# Designing a minibinder against a COQ10 START domain protein

The target is a coenzyme Q-binding protein COQ10 START domain-containing protein from unclassified Gammaproteobacteria.

Target sequence: MLKNINTKKIVPYSSIQMFELVDNIEDYPKFLPWCVKSFIHSRTNIEVEASLIVGFRGIDKTFSTKNILNKPKKIEIQLLEGPFRSLSGDWTFRDIVNSQSEIELNLSFESSVGPLNHVFENFFEQITKTQVLAFVKRANHLYG

Starting binder sequence: DVKIVGVDVEIDDDGFSKVRLTIEEPDDPDLKEKVVDAVGIVFAMANPPDEYTLSYEEESFEEDGKKLLRLDFTAVRIDQ

In silico complex, binder last:
Amino acid sequence: MLKNINTKKIVPYSSIQMFELVDNIEDYPKFLPWCVKSFIHSRTNIEVEASLIVGFRGIDKTFSTKNILNKPKKIEIQLLEGPFRSLSGDWTFRDIVNSQSEIELNLSFESSVGPLNHVFENFFEQITKTQVLAFVKRANHLYG
Amino acid sequence: DVKIVGVDVEIDDDGFSKVRLTIEEPDDPDLKEKVVDAVGIVFAMANPPDEYTLSYEEESFEEDGKKLLRLDFTAVRIDQ
């Protein structure tokens, strides 16, 4: 069964500002504690290929993403699959009144071990909340 | 594809998290490494290394004539 997990936040910044912050993958090591280093391999207006080095104490792991861009509304992210039948993510950005925007991080996954879907949902829920807050904190630093 | 035969999860309010995967040992060792990478990445994002000490251990064993791997991911909150 495919699971969809999301976190939303209203911020006093435009969708363009938030899109550019999330798309600036080279900046991630400055403010995401799990991200040791990042690389852009290629970039067009609609597609970015990047690698991230993720810090897992005692283990540094590299994974690559392919991001599909619909500026300023959406960034789709293809993530590494492991014990999951499928795993993907996306960011959406929607302008609202008073120069605010709503940002949302979505994760979609399907576990090959059905009885434990609830447990993996909790980890992914923690991740969506943590990442949204980290980007909001970074936005406050950059734009506030 | 990697066959997962067991998943055990322990999460408590004291800042301890443990995930144990039991898998059949795949013929291709790259398949095991992909599982470890995927779970480890998710685990590190959920338990940020500036707040938690993270560790990983693996152990091979046999049960009923099958070669199995036990993969343990542990997070312990750093004392303040």

Every structure and binding outcome described here is computed rather than measured.

## The binder's helix and sheet

Following A46R, L54V and F73L, predicted binding falls below that of the starting design, which remains our reference. The variant has no reliable placement. Binder Ala46 sat against the target's Phe123, Gln126 and Ile127, where arginine may be too long, though trimming binder Phe73 beside target Phe56 could also matter.

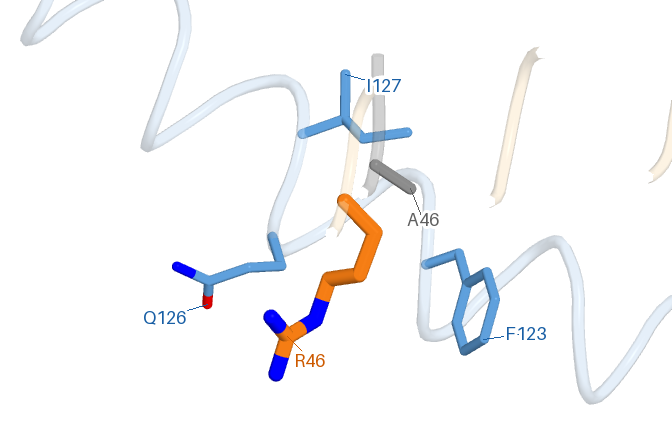
A46R beside target Phe123, Gln126 and Ile127, with the old side chain gray, the new one orange and target residues blue. Only one of the repeated predictions is pictured each time, with dashes for its possible hydrogen bonds; the text counts only contacts that most of the models share.

With V7T, V35L and F73Y, modelled engagement likely remains steady, and the reference stands. Binder residue 7 leaves target Leu116 and only grazes Pro115 and Val119. The new Leu35 reaches target Pro83, perhaps compensating, while Tyr73 keeps its predecessor's contact with target Phe56.

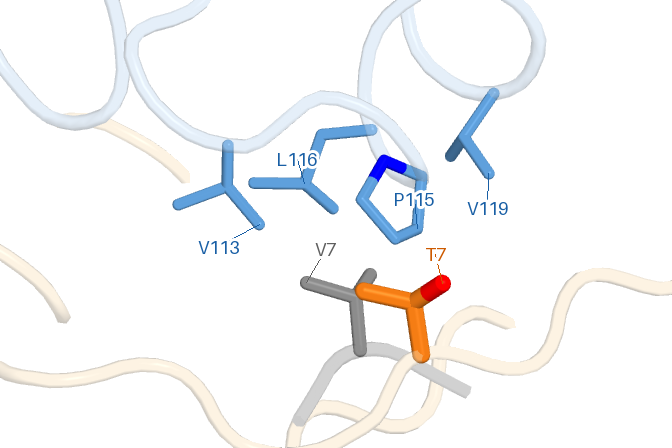
V7T near target Pro115, Leu116 and Val119.

With V7I and M45H in place, the binder is predicted to bind far worse. No convincing complex emerges. Binder Met45 lay among the target's Trp34, Phe63 and Ile127, and I suspect a polar imidazole suits that greasy pocket poorly.

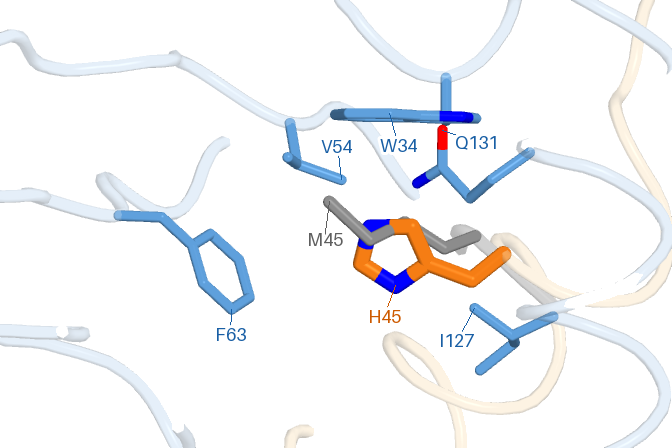
M45H among target Trp34, Phe63 and Ile127.

Following A38Q and M45L, predicted binding is enhanced, and this design becomes the reference. Binder Ala38 touched only target Pro83. Glutamine hydrogen-bonds to that residue's backbone and to target Ser111, while also lying against Leu116 and Phe120, apparently satisfying polar groups at a hydrophobic edge. Binder Leu45 gives up target Phe63, keeps Trp34 and Ile127, and adds a backbone hydrogen bond to Gln131. Either change could be responsible.

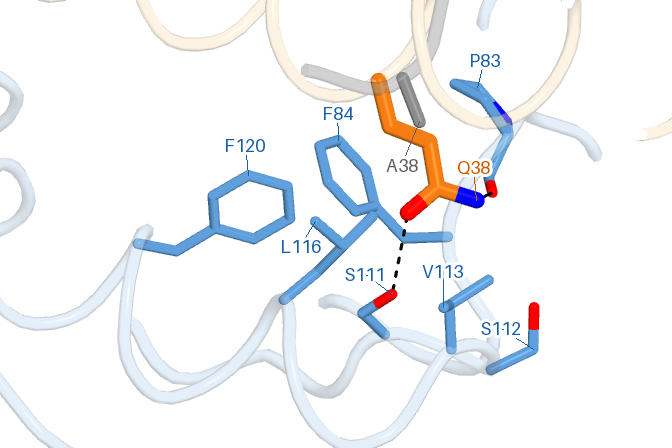
A38Q near target Pro83, Ser111, Leu116 and Phe120, with the old binder laid onto the new pose.

The V7L, N47M and L54Y variant's engagement is expected to intensify, so all three changes are carried forward. Binder Leu7 rests on target His118 and Val119, where valine only brushed Val119. Binder residue 47 trades a hydrogen bond with target Gln126 for packing on Phe123, and Tyr54 establishes contact with target Phe56. Together they probably bury more nonpolar surface.

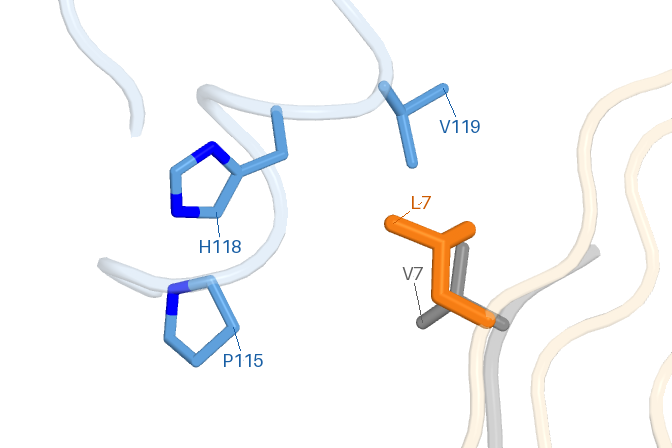
V7L beside target Pro115, His118 and Val119.

With I4Q and L45F in place, the binder is predicted to bind about the same, and neither change is kept. Binder Phe45 retains leucine's contacts and adds target Val54, so the pocket seems to accept a nonpolar ring. Meanwhile, binder residue 4 holds target Pro115 but loses Leu116.

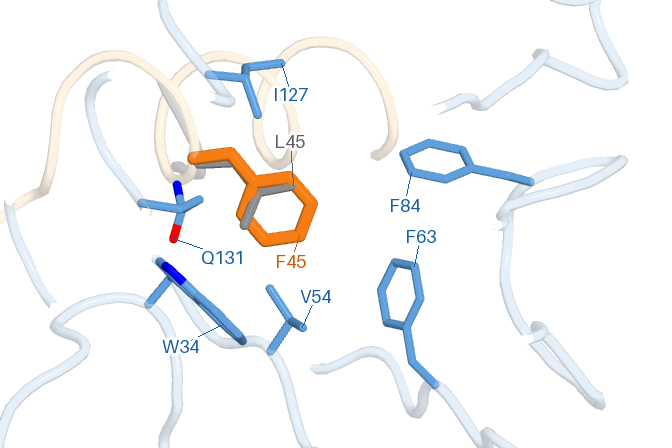
L45F among target Trp34, Val54, Ile127 and Gln131.

Following L7I, I11E and Y54K, predicted binding is reduced. Binder residue 7 loses target His118, and Glu11 abandons the Asn122 and Phe123 contacts that isoleucine made. Binder Lys54 stays on target Phe56 and hydrogen-bonds to the Pro33 backbone, which apparently cannot repay the lost packing.

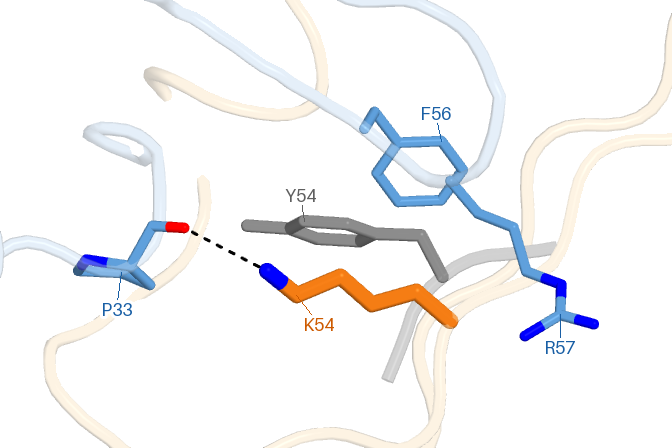
Y54K near target Pro33, Phe56 and Arg57, with the old binder laid onto the new pose.

## Around the target's Pro83 and Ser111

The K34L, Q38A and Y56F variant's modelled engagement fades sharply. Binder Ala38 still touches target Pro83 and Phe120, but glutamine's hydrogen bonds to Pro83, Ser111 and Ser112 are gone. Binder residue 34 also loses its bond to target Ser112 and its packing on Val113. The ring at binder position 56 stays against target Arg57, so I suspect the missing polar anchors.

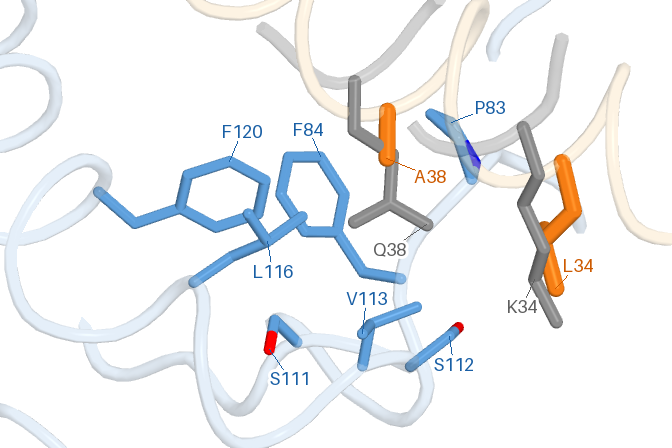
Q38A and K34L near target Pro83, Ser111, Ser112 and Val113.

With Q38A and Y54Q in place, the binder is expected to bind far worse. Binder Ala38 makes only glancing contacts, and the unchanged Lys34 lets go of target Ser112. Two large drops now share Q38A, which supports glutamine there, although binder Gln54's loosened hold on target Phe56 may contribute.

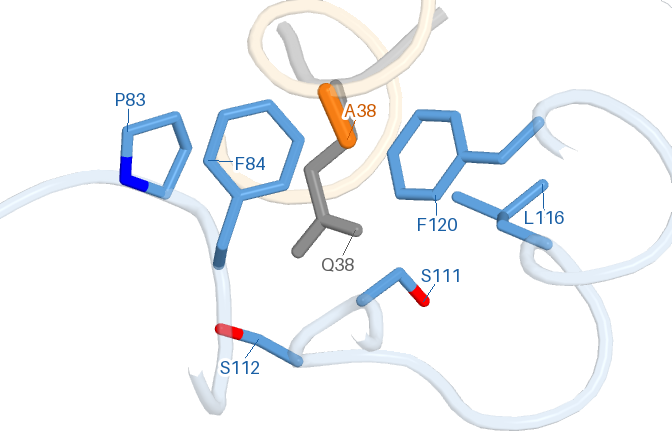
Q38A near target Pro83, Ser111, Leu116 and Phe120.

## Along the target's Phe123 helix

Following K34Q, V42D and A46Y, predicted binding is greatly reduced. The complex cannot be modelled with confidence. Binder Val42 lay on target Phe120 and Phe123, where aspartate would bury a charge, and tyrosine may overfill the space beside target Gln126 that binder Ala46 occupied.

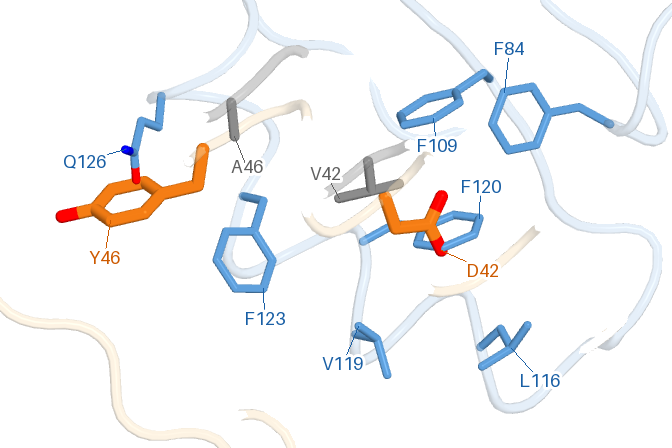
A46Y and V42D near target Phe120, Phe123 and Gln126, with the variant laid onto the earlier design's pose.

The V9Y, M47H and Y56E variant's computed engagement weakens greatly. Binder Tyr9 gains a hydrogen bond to target Asn122, and Glu56 a salt bridge to target Arg57. However, binder residue 9 leaves target Phe123 and His47 scarcely reaches it. Exposed polar pairs, which compete with water, are probably poor substitutes for that packing.

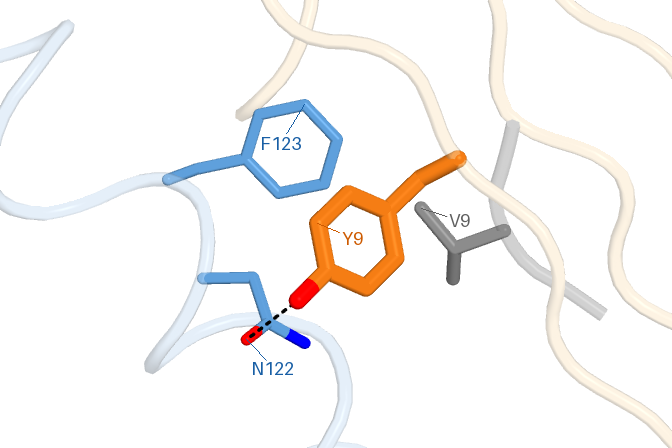
V9Y beside target Asn122 and Phe123.

With L21K, L45I and A46G in place, the binder is predicted to bind far worse. Its position on the target becomes uncertain. Lysine puts a charge where binder Leu21 met target Leu116, isoleucine reshapes the side chain facing target Trp34, and glycine removes a contacting methyl and may loosen the binder's helix. Any of these could hurt.

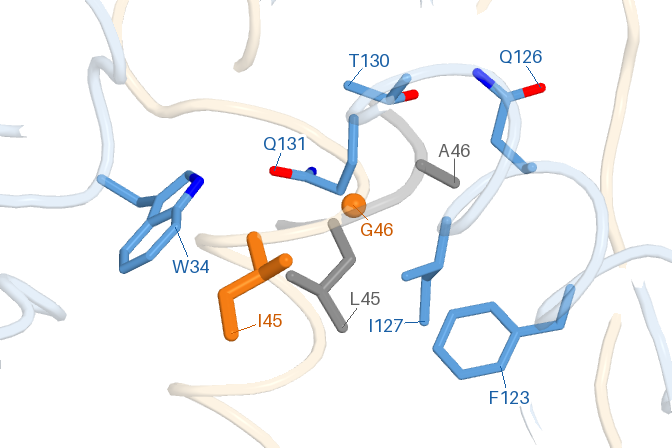
L45I and A46G near target Trp34, Phe123, Gln126 and Ile127.

Following S17W, P48Y and Y56D, predicted binding is reduced. Binder Trp17 covers target Phe123 and Gln126, where serine hardly made contact, and Asp56 pairs with target Arg57. Binder residue 48 keeps target Thr130 but exchanges Pro33 for Leu133. The binder's Ile4, Leu7 and Val9 each lose a contact, so the added bulk may shift its sheet.

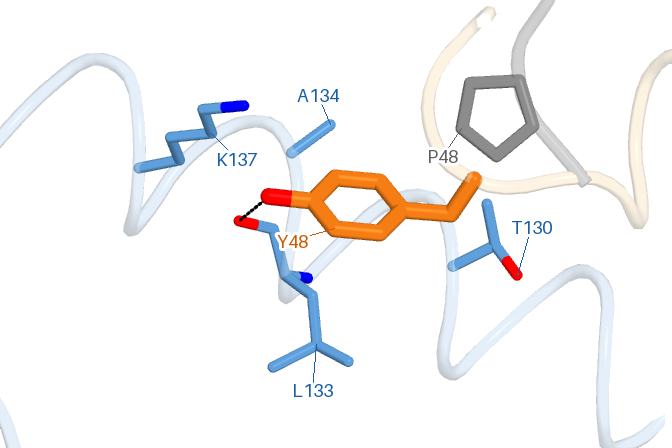
P48Y near target Thr130 and Leu133, with the old binder laid onto the new pose.

## The target's Phe56 and Phe63 patch

The I4M, L21I and I41Y variant's engagement is expected to fade. Binder Ile41 fitted among target Lys61, Phe63, Pro83 and Phe84. Tyrosine keeps only Lys61 of these and turns toward Val54 and Phe56, suggesting a poor fit. Both other changes weaken contact with target Leu116.

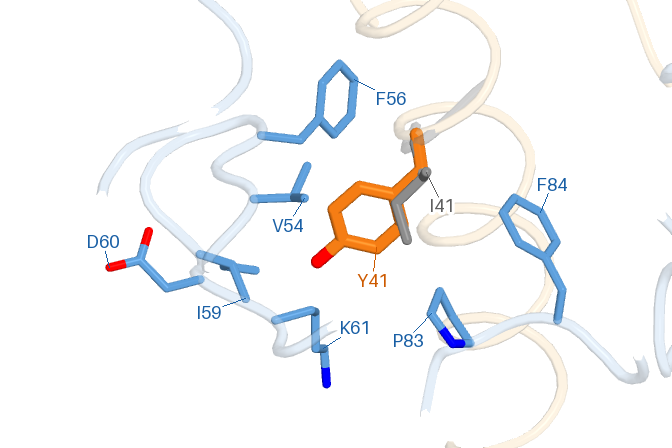
I41Y near target Val54, Phe56, Lys61 and Phe84.

With G40Q, I41P and L45E in place, the binder is predicted to bind far worse. No dependable binding geometry is found. Proline could kink the binder's helix, and glutamate would carry a charge into the pocket at target Trp34 and Ile127. Binder Gly40 had only skimmed target Phe56.

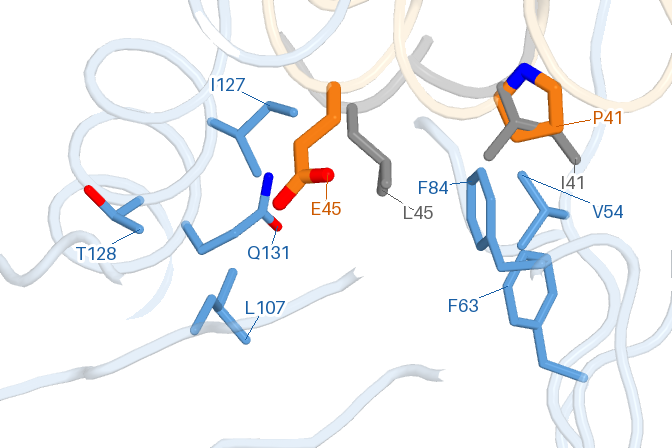
I41P and L45E near target Phe63, Phe84 and Ile127, with the variant laid onto the earlier design's pose.

Following V9M, E33K and A44L, predicted binding is enhanced, giving a new reference. Binder Leu44 settles onto target Phe56, which alanine only grazed, and binder Pro49 joins it. Binder residue 9 keeps target Asn122 and moves from Phe123 to Val119, while Lys33 merely brushes target Gly58. Better burial of Phe56 is my guess, though no design isolates it.

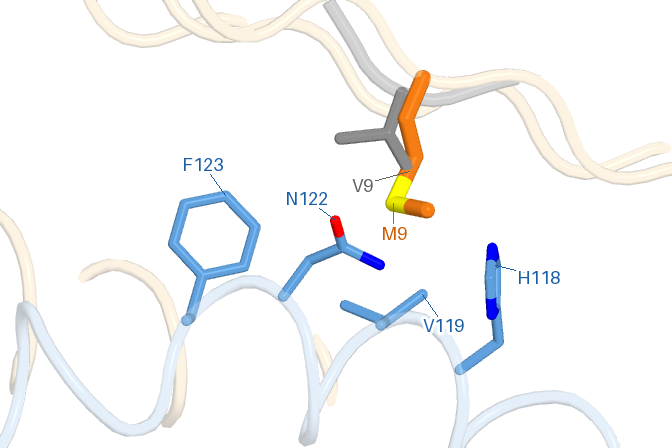
V9M near target Val119, Asn122 and Phe123.

The E25H, I41F and K66E variant's modelled engagement weakens. Binder positions 25 and 66 make no lasting target contact before or after. Binder Phe41 swaps target Lys61 for Val54, and binder Lys33 comes close to the like-charged Lys61. The ring may be nudging the helix out of place.

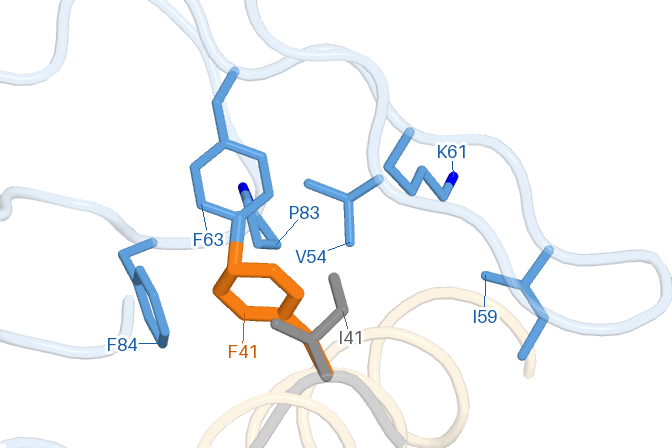
I41F among target Val54, Lys61, Phe63 and Phe84.

With K34E, G40T and I41F in place, the binder is predicted to bind worse. Binder Glu34 keeps lysine's contacts with target Ser112 and Val113, and residue 40 loses only a faint touch on target Ile59. Binder Phe41 gains target Val54 but drops Lys61 and Pro83, again suggesting that isoleucine fits better.

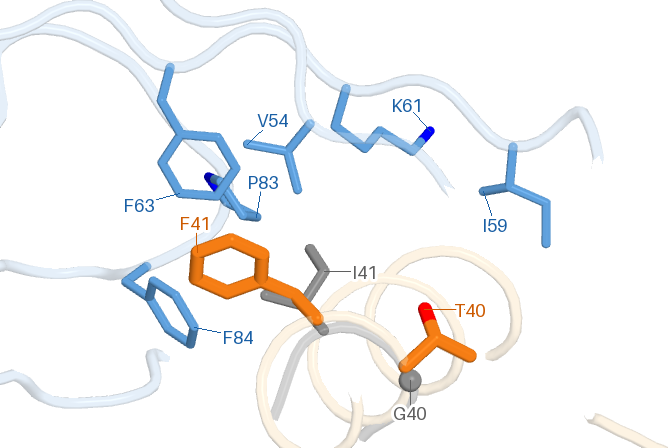
I41F and G40T near target Ile59, Lys61, Phe63 and Pro83.

## What the target asks of a binder

The best design carries V7L, V9M, E33K, A38Q, A44L, M45L, N47M and L54Y. It has a confidently modelled interface and is predicted to bind far better than the start.

Final binder sequence: DVKIVGLDMEIDDDGFSKVRLTIEEPDDPDLKKKVVDQVGIVFLLAMPPDEYTYSYEEESFEEDGKKLLRLDFTAVRIDQ

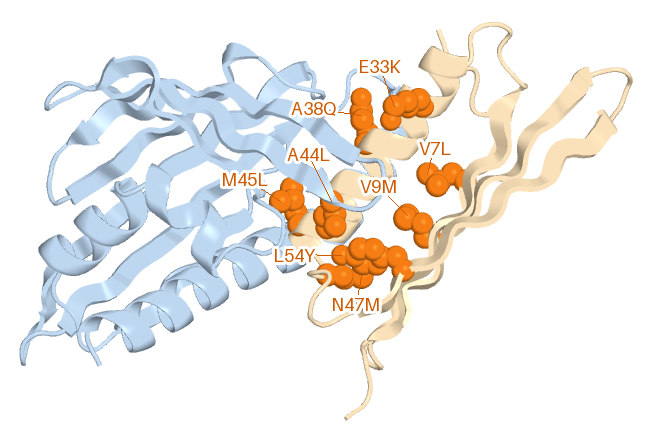
The final complex, with the target pale blue, the binder pale orange and side chains that differ from the start as orange spheres.

Because changes came in groups, individual preferences are inferences. On the binder's helix, the predictions favor glutamine at 38 for hydrogen bonds to the target's Pro83 backbone and Ser111, isoleucine at 41 against target Phe63 and Phe84, and leucine or phenylalanine at 45 against target Trp34 and Ile127. Binder Val42 and a small Ala46 suit target Phe123. Polar support comes from binder Lys34 bonding to target Ser112 and Asp37 pairing with target Lys61.

Around that core, they favor largely nonpolar cover: binder Leu7, Met9, Ile11, Leu21 and Met47 along the target's Leu116 to Phe123 stretch, and binder Leu44 and Tyr54 on target Phe56.

They disfavor charges at binder positions 11, 21, 42 and 45, histidine at 45, aromatic rings or proline at 41, bulk or glycine at 46, and trading nonpolar packing for surface salt bridges.